Designing an antibody against a RelE/ParE family toxin

The starting design is an antibody Fv, a pair of heavy-chain and light-chain variable domains. It sits across a helix and a neighbouring strand of its target, a type II toxin-antitoxin system RelE/ParE family toxin from Gemmataceae. Nothing here is measured in a lab: both the structures and the effect of each change are computed predictions.

Target sequence: MSYAVVWAPTAERQLAAVWTAAADRAAVTAASAWLDKRLASDPLRFGRPIDSSVHRSGSFDGLGVEFEVIEDDKRVIVHGVFTVP

Starting design: VH: EVQLQESGPSLVKPSQTLSLTCSVTGDSITYYGASWIRKFPGNKLEYMGYINTLGLAYYHPSLKSRISITRDTSKNQYYLQLNSVTTEDTATYYCASSGDDVWGAGTTVTVSS VL: DIVLTQSPATLSVTPGDSVSLSCRASQSVEDYLHWYQQKSHESPRLLIKYTDQSLSGIPSRFSGSGSGTDFTLSINSVETEDFGMYFCQQDYSPIWTFGGGTKLEIK

The predicted pose of the binder on its target:
């Protein structure tokens, strides 16, 4: 059973800003799809804990996300988006 | 229990546009993504693209110039549009849930004159 | 594109035999390798995700192993319902690909 993936309004705005500024916008779109699918599949194995096992960050192809896993609701909330050098 | 079902024409003529619908029951698609996959004669599978929970679509580069994947959350449906089809687009088309763990039954599309 | 090469193309066995199906990637996919089963007239069914994680409801006779470029799906004591096609798939790269498949058939 897949997790629901919810991008908080702040994270959506940050993704839009990263996309708008990107030299290769298609790559940002591909990375966001990759991350979304990863979070839907097994979010607790993805990335590294920040301050708990369920508050995590991870990245793919220069795009990073900060997220929270709510196991009781089978839900992931993406709280932030950032670039990774 | 989430279920997916593909629908659309079984026969399309070359140069036309193939349009397919994936109808979802058992849960809302608002916070789930979906994949479109096709199986050619000869048992070859191709991952066509993915639409994420924001409605942003990623496409296989070989299809990028002629594919569109969209959704309508109010109808709980995903859509596939493939332009300028040829006989090489003859395949069984599947939609699958974001974890690729629930698949529709598939719909067979033949591209022929 | 990352090419996944499955071998053998066809594997003929008697029910009760134990078998191994190979998938080799043209470059490392880490553990981002997944296995599907497709029986005649059915949709593909995800069996194993991330190399060795069985999905709920998958019989324990199915197991996965490997890493990097070399992966194996093992079936202990094949049952008659297991005959069909088996595909590996990677989503490590932005271009997601499937292997060519192995047909498991009755001898």
């Amino acid at each position: 059973m897949s997790y629901a993936v919810v991008w908080a309004p702040t994270a959506e705005r940050q993704l839009a800003a990263v996309w708008t500024a990107a030299a290769d916008r298609a790559a940002v779109t591909a990375a966001s799809a990759w991350l979304d699918k990863r979070l839907a599949s097994d979010p607790l194995r993805f990335g590294r804990p920040i301050d708990s096992s369920v508050h995590r960050s991870g990245s793919f192809d220069g795009l990073g996300v900060e997220f929270e896993v709510i196991e009781d609701d089978k839900r992931v909330i993406v709280h932030g988006v950032f670039t990774v050098p | 229990e989430v279920q997916l079902q593909e629908s659309g024409p079984s026969l399309v003529k070359p140069s036309q546009t193939l349009s397919l619908t994936c109808s979802v029951t058992g849960d809302s698609i608002t916070y789930y993504g979906a994949s479109w996959i096709r199986k050619f004669p000869g048992n070859k599978l191709e991952y066509m693209g993915y639409i994420n929970t924001l409605g942003l679509a990623y496409y296989h580069p070989s299809l990028k110039s002629r594919i569109s994947i969209t959704r309508d959350t109010s109808k709980n449906q995903y859509y596939l549009q493939l332009n300028s089809v040829t006989t090489e687009d003859t395949a069984t088309y599947y939609c699958a849930s974001s974890g690729d763990d629930v698949w529709g039954a598939g719909t067979t599309v033949t591209v022929s004159s | 594109d990352i090419v996944l090469t499955q071998s053998p193309a066809t594997l003929s066995v008697t029910p009760g035999d134990s078998v191994s199906l190979s998938c080799r990637a043209s470059q490392s996919v880490e553990d981002y390798l997944h296995w599907y089963q497709q029986k005649s007239h059915e949709s593909p069914r995800l069996l194993i995700k991330y190399t060795d994680q069985s999905l709920s409801g998958i019989p324990s006779r199915f197991s996965g192993s490997g890493s990097g470029t070399d992966f194996t799906l093992s079936i202990n004591s094949v049952e008659t319902e297991d005959f069909g096609m088996y595909f590996c798939q990677q989503d490590y790269s932005p271009i997601w690909t499937f292997g060519g498949g192995t047909k498991l058939e009755i001898k």

Residues are numbered sequentially along each chain, not by an antibody scheme. Heavy-chain Tyr31 pairs backbone to backbone with Val5 in the target's strand. On the helix, heavy-chain Tyr50 and Thr53 hydrogen-bond to target Asp36, and heavy-chain Asp100 forms a salt bridge with target Lys37. The light chain covers target Trp34, Arg38 and Arg45. Each mutant is compared with the parent sequence, meaning the best design up to that point.

1. If heavy-chain Asn52Glu were made, would you call the result a stronger or weaker binder? Prediction: Stronger. In CDR-H2, the asparagine only rests against target Asp36. The longer glutamate also reaches target Ser32 and Ala33, hydrogen-bonding to the serine and to the alanine's backbone. This fit seems to outweigh placing a negative charge near Asp36. The mutant becomes the parent sequence.

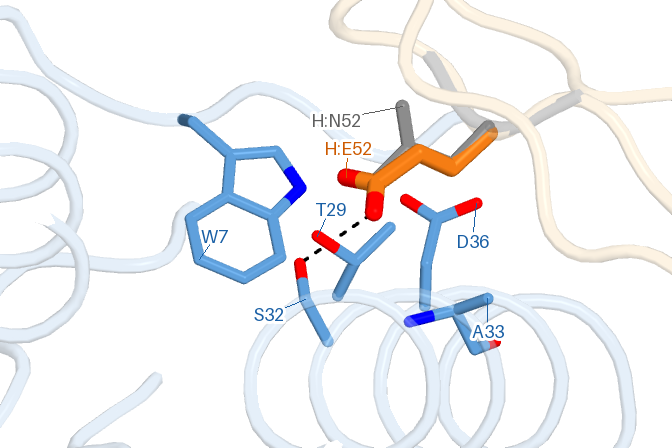
Heavy-chain Asn52Glu, with the old side chain in gray, the new one in orange, and target residues including Ser32, Ala33 and Asp36 in blue. The close-ups each come from a single predicted structure, whose polar contacts are dashed; a bond that most other predictions lack is treated as absent in the text.

2. Would heavy-chain Tyr32Glu and Ser98Phe, with light-chain Tyr92Glu and Trp96Arg, make the binder better? Prediction: Probably not; it looks far worse. Heavy-chain position 32 gives up its packing against target Tyr3 and Ala4, and Phe98 in the same chain only grazes the target. In the light chain, position 92 loses its backbone hydrogen bond to target Trp34, while Arg96 brings a positive charge beside target Lys37. Lost packing and repulsion are plausible causes, but the four effects cannot be separated.

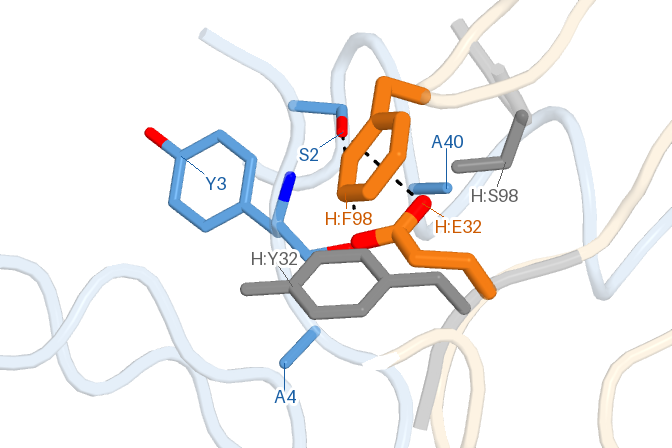
Heavy-chain Tyr32Glu and Ser98Phe, with target Ser2, Tyr3, Ala4 and Ala40.

3. Does heavy-chain Thr53Asn make this a better binder? Prediction: No, a worse one. This CDR-H2 threonine links the target's strand and helix, bonding to the Val5 backbone, to Trp7 and to Asp36. Asparagine keeps the strand contacts, but both the side-chain and backbone hydrogen bonds to Asp36 disappear, and neighbouring heavy-chain Glu52 loosens its hold on the helix. The compact threonine apparently suits this junction better.

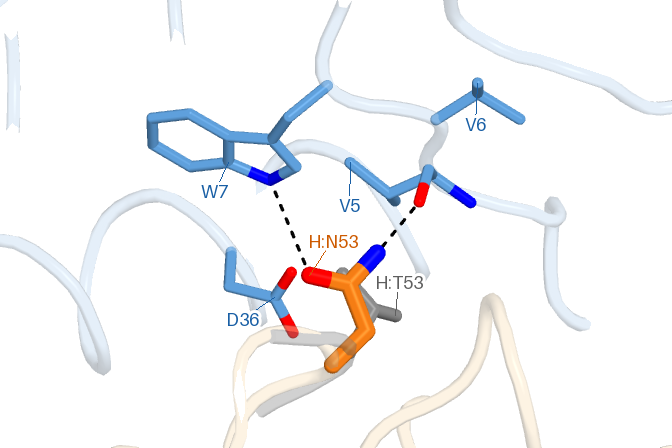
Heavy-chain Thr53Asn beside target Val5, Val6, Trp7 and Asp36.

4. With heavy-chain Tyr32Arg and Glu52His, plus light-chain Gln53Ile and Ser93Lys, would you expect a stronger or weaker binder? Prediction: Stronger. Heavy-chain His52 keeps a hydrogen bond to target Ser32, adds packing against target Trp7 and removes the like-charge pairing with target Asp36. Heavy-chain Arg32 hydrogen-bonds to target Ser2. Light-chain Ile53 trades a hydrogen bond to target Asp42 for packing against target Arg45, and light-chain Lys49 now forms a salt bridge with that aspartate. Light-chain position 93 stays peripheral. No single substitution can take the credit, and all four enter the parent sequence.

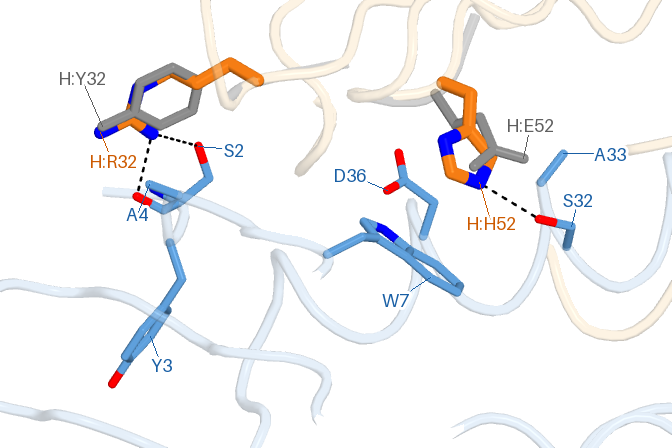
Heavy-chain Glu52His and Tyr32Arg, with target residues including Ser2, Trp7, Ser32 and Asp36.

5. Would heavy-chain Tyr31Val and light-chain Tyr92Leu improve the binder? Prediction: Probably not; it looks unchanged. Both positions hydrogen-bond through their backbones, the first to target Val5 and the second to target Trp34. Those bonds survive, which may be why the aromatic rings seem dispensable. The valine adds contact with target Ala4 to no evident benefit, so the parent sequence stays.

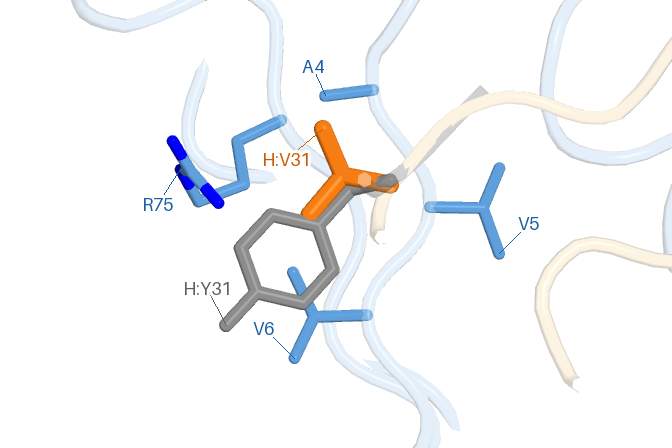
Heavy-chain Tyr31Val near target Ala4, Val5, Val6 and Arg75.

6. Do heavy-chain Tyr31Leu, Leu54Tyr and Gly99Ser, with light-chain Asp91Glu, make a better binder? Prediction: No, a worse one. Heavy-chain Leu54 lies against target Trp7 and Glu12, whereas tyrosine holds only Glu12. Heavy-chain Leu31 and light-chain Glu91 preserve their predecessors' contacts, and heavy-chain Ser99 gains one with target Ser2. Elsewhere, the salt bridge from light-chain Lys49 to target Asp42 breaks. That and the missing Trp7 contact may explain the decline, though no substitution is isolated.

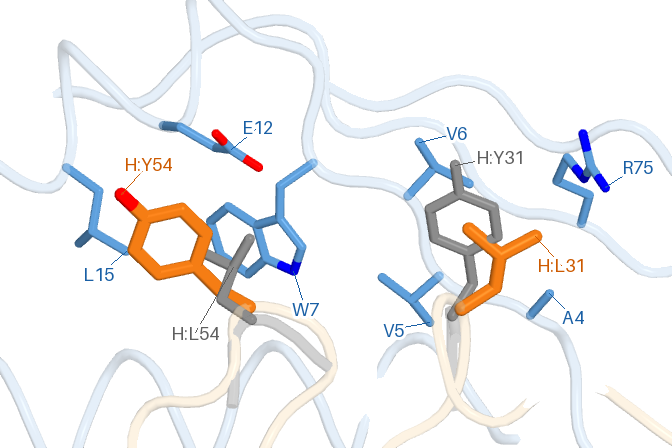
Heavy-chain Tyr31Leu and Leu54Tyr, with target residues including Val5, Val6, Trp7 and Glu12.

7. If heavy-chain Ala57Thr and light-chain Lys93Phe were made, would binding be stronger or weaker? Prediction: Neither; comparable to before. Both lie at the rim. Heavy-chain position 57 only brushes target Thr29 with either side chain, and light-chain Phe93 finds no lasting contact. Light-chain Tyr92 gains packing against target Trp34 and Phe60, while light-chain Tyr50 loses its hydrogen bond to target Arg38. Neither substitution is kept.

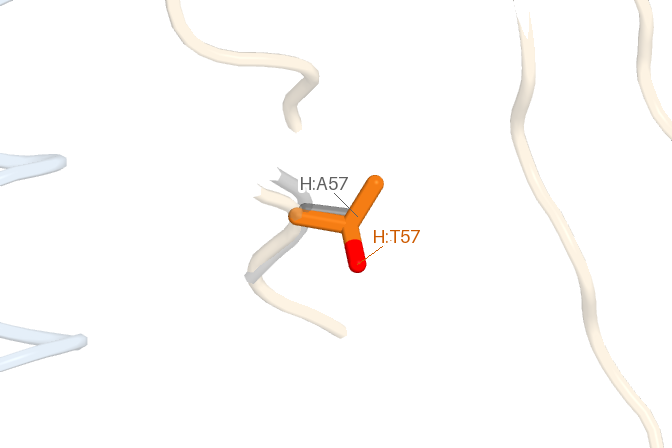
Heavy-chain Ala57Thr, with no target residue near enough to appear.

8. Would heavy-chain Tyr31Val, Gly33Lys and Thr53Trp, with light-chain Tyr50Leu, make the binder better? Prediction: Probably not; it looks much worse. The antibody cannot be placed reliably on the target, so there are no new contacts to read. In the parent sequence, heavy-chain Gly33 and Thr53 are small residues beside target Asp36, and light-chain Tyr50 covers target Arg38, Ser41 and Asp42. Crowding around Asp36 is a reasonable guess, but only a guess.

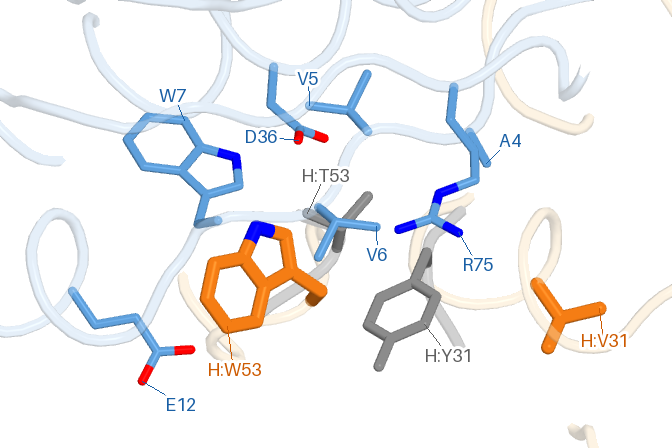
Heavy-chain Thr53Trp and Tyr31Val, with target residues including Val5, Trp7 and Asp36.

9. Do heavy-chain Tyr31Trp and His52Val, with light-chain Tyr50Trp and Ile53Leu, give a better binder? Prediction: No, a worse one. Both tryptophans keep the tyrosines' packing, although the light-chain one drops the hydrogen bond to target Arg38. Heavy-chain Val52 cannot hydrogen-bond through its side chain and no longer meets target Ser32 or Trp7. Light-chain Leu53 slips away from target Arg45, and the salt bridge to target Asp42 goes too. The cost may be spread over several of these losses.

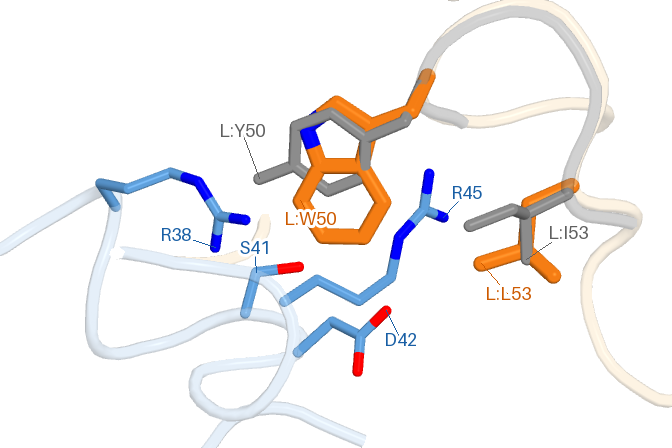
Light-chain Tyr50Trp and Ile53Leu beside target Arg38, Ser41, Asp42 and Arg45.

10. With heavy-chain Leu54Met and light-chain Asp91Tyr, would you call the binder stronger or weaker? Prediction: Neither; much as before. Methionine, nonpolar like leucine, maintains the packing against target Trp7 and Glu12. The tyrosine gives up a salt bridge with target Lys37 but lies against that lysine, which picks up hydrogen bonds from heavy-chain Ser35 and Tyr47. These new partners may compensate for the lost charge. The parent sequence is retained.

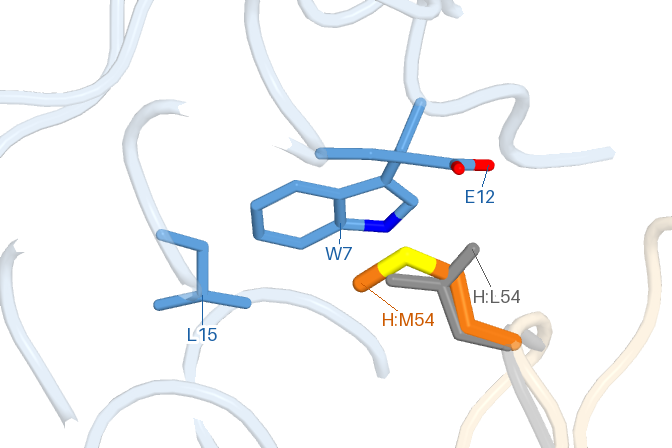
Heavy-chain Leu54Met with target Trp7, Glu12 and Leu15.

11. Would heavy-chain Tyr31Val on its own make the binder better? Prediction: Probably not; it looks unchanged. As in mutant 5, valine keeps the backbone pairing with target Val5 and the contact with Val6, and adds target Ala4. Its neutrality here suggests that the collapse of mutant 8 comes from the other substitutions.

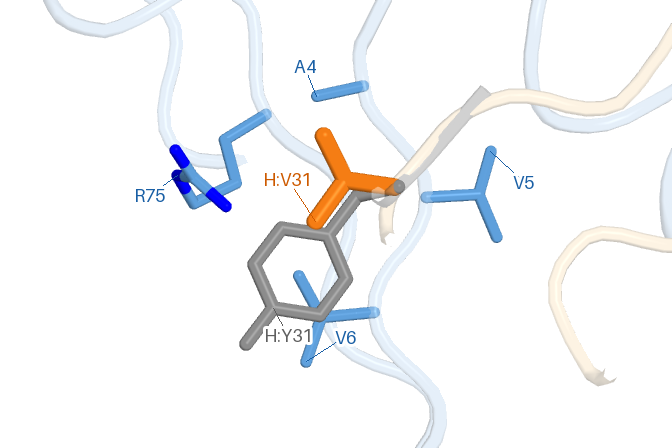
Heavy-chain Tyr31Val alongside target Ala4, Val5, Val6 and Arg75.

12. Does heavy-chain Tyr50His make this a better binder? Prediction: No, a far worse one. This CDR-H2 tyrosine stretches along the target helix, touching Ala33, Asp36 and Lys37 and hydrogen-bonding to Asp36. Histidine retains only the Lys37 contact, probably because it is too short to reach where the tyrosine's hydroxyl does. With no accompanying substitution, the large drop traces to this position.

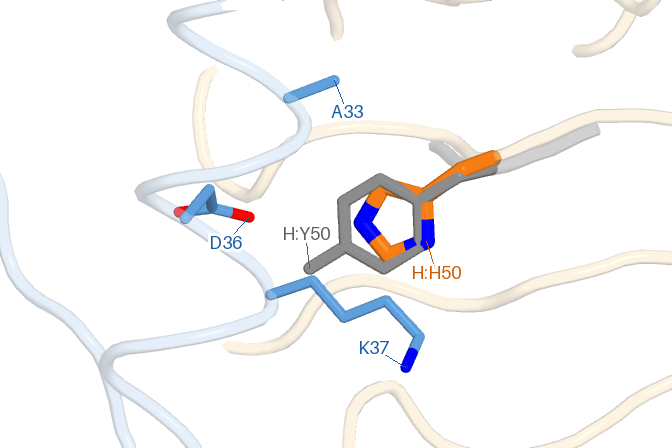
Heavy-chain Tyr50His next to target Ala33, Asp36 and Lys37.

13. If heavy-chain Leu56Phe and light-chain Trp96Ile were made, would the result be a stronger or weaker binder? Prediction: Stronger. Heavy-chain Leu56 has no consistent contact, but phenylalanine reaches target Leu15 and Thr29. Light-chain Ile96 stays against target Lys37 while letting go of Trp34, and nearby light-chain Pro94 gains target Ala30. Wider nonpolar packing is a likely explanation, although neither substitution is tested alone. Both join the parent sequence.

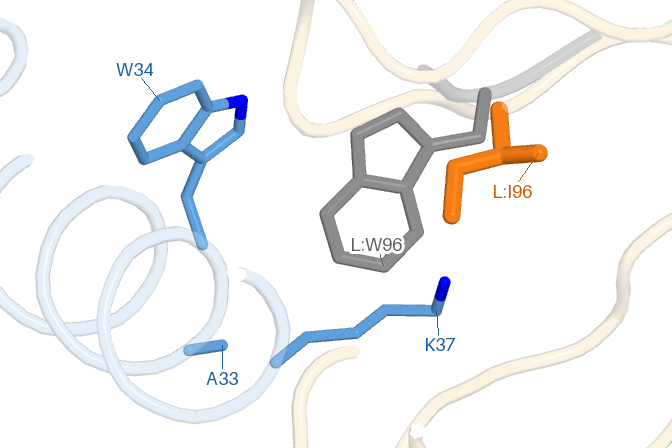
Light-chain Trp96Ile with target Ala33, Trp34 and Lys37.

14. Would heavy-chain Tyr31His improve the binder? Prediction: Probably not; it looks about the same. Histidine leans on target Ala4 instead of Val6, and heavy-chain Arg32 shifts its hydrogen bond from the backbone of target Ser2 to that of Tyr3. The pairing with target Val5 persists, again suggesting that this position works mainly through its backbone. The tyrosine stays.

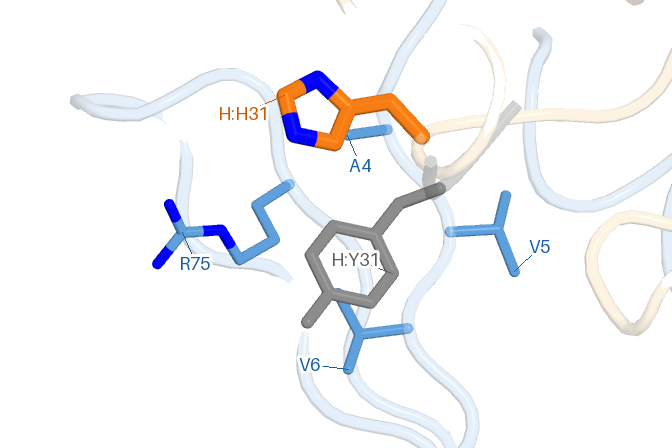
Heavy-chain Tyr31His near target Ala4, Val5, Val6 and Arg75.

15. Do heavy-chain Arg32Lys and His52Tyr make a better binder? Prediction: No, a much worse one. The lysine preserves the charge but loses the hydrogen bond to the backbone of target Ser2. The tyrosine still bonds to target Ser32 but loses target Trp7. Around it, heavy-chain Tyr50, Thr53 and Phe56 lose packing against target Ala33, Trp7 and Leu15, respectively. The larger ring may unsettle CDR-H2, though the lysine could share the blame.

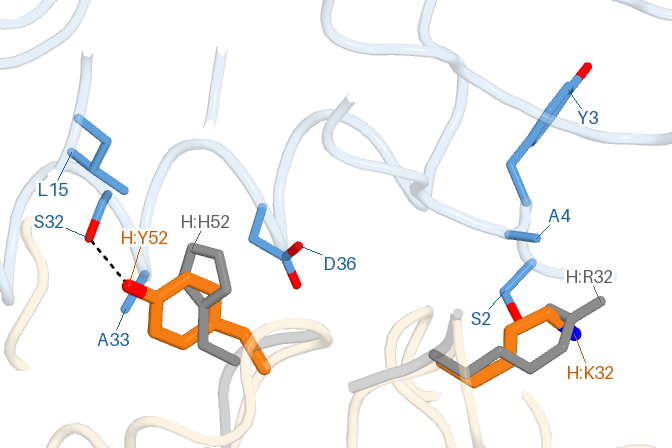
Heavy-chain His52Tyr and Arg32Lys, with target residues including Ser2, Leu15, Ser32 and Asp36.

The best design overall is mutant 13, which has a confidently modelled interface and is predicted to be far better than the start. It carries heavy-chain Tyr32Arg, Asn52His and Leu56Phe, and light-chain Gln53Ile, Ser93Lys and Trp96Ile.

Final design: VH: EVQLQESGPSLVKPSQTLSLTCSVTGDSITYRGASWIRKFPGNKLEYMGYIHTLGFAYYHPSLKSRISITRDTSKNQYYLQLNSVTTEDTATYYCASSGDDVWGAGTTVTVSS VL: DIVLTQSPATLSVTPGDSVSLSCRASQSVEDYLHWYQQKSHESPRLLIKYTDISLSGIPSRFSGSGSGTDFTLSINSVETEDFGMYFCQQDYKPIITFGGGTKLEIK

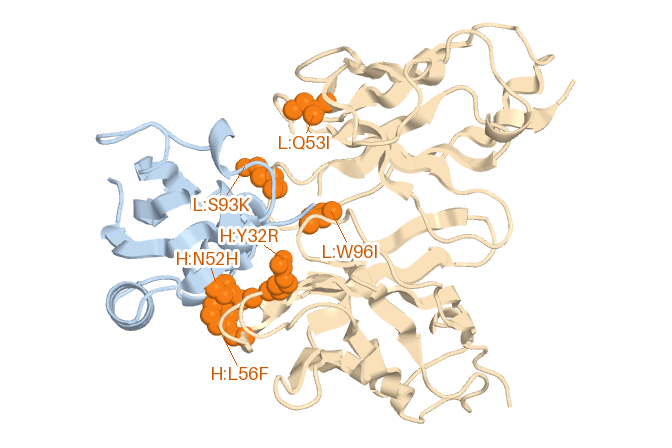
The final complex, with the target in pale blue, the binder in pale orange and the side chains that differ from the start as orange spheres.

Against this target, the predictions favor a CDR-H2 fitted closely around target Asp36 and Trp7. The clearest evidence is for tyrosine at heavy-chain 50 and threonine at heavy-chain 53, both hydrogen-bonded to Asp36. Heavy-chain 52 does best with a medium-sized polar side chain that reaches target Ser32, such as glutamate or histidine, although that bond alone is no guarantee.

Evidence from combined substitutions is less direct. In the heavy chain it favors arginine at 32, leucine or methionine at 54 against target Trp7, and phenylalanine at 56 against target Leu15 and Thr29. In the light chain it favors isoleucine at 53 and 96, with Lys49 paired to target Asp42. The best design also meets target Lys37 with two acids, heavy-chain Asp100 and light-chain Asp91, though the latter appears replaceable. Heavy-chain 31 and light-chain 92 bond through their backbones and tolerate some variety, while changes at the rim offer little.

The predictions argue against shortening heavy-chain Tyr50 or enlarging heavy-chain Thr53. More tentatively, they discourage valine or tyrosine at heavy-chain 52, giving up packing against target Trp7, and placing a positive charge beside target Lys37.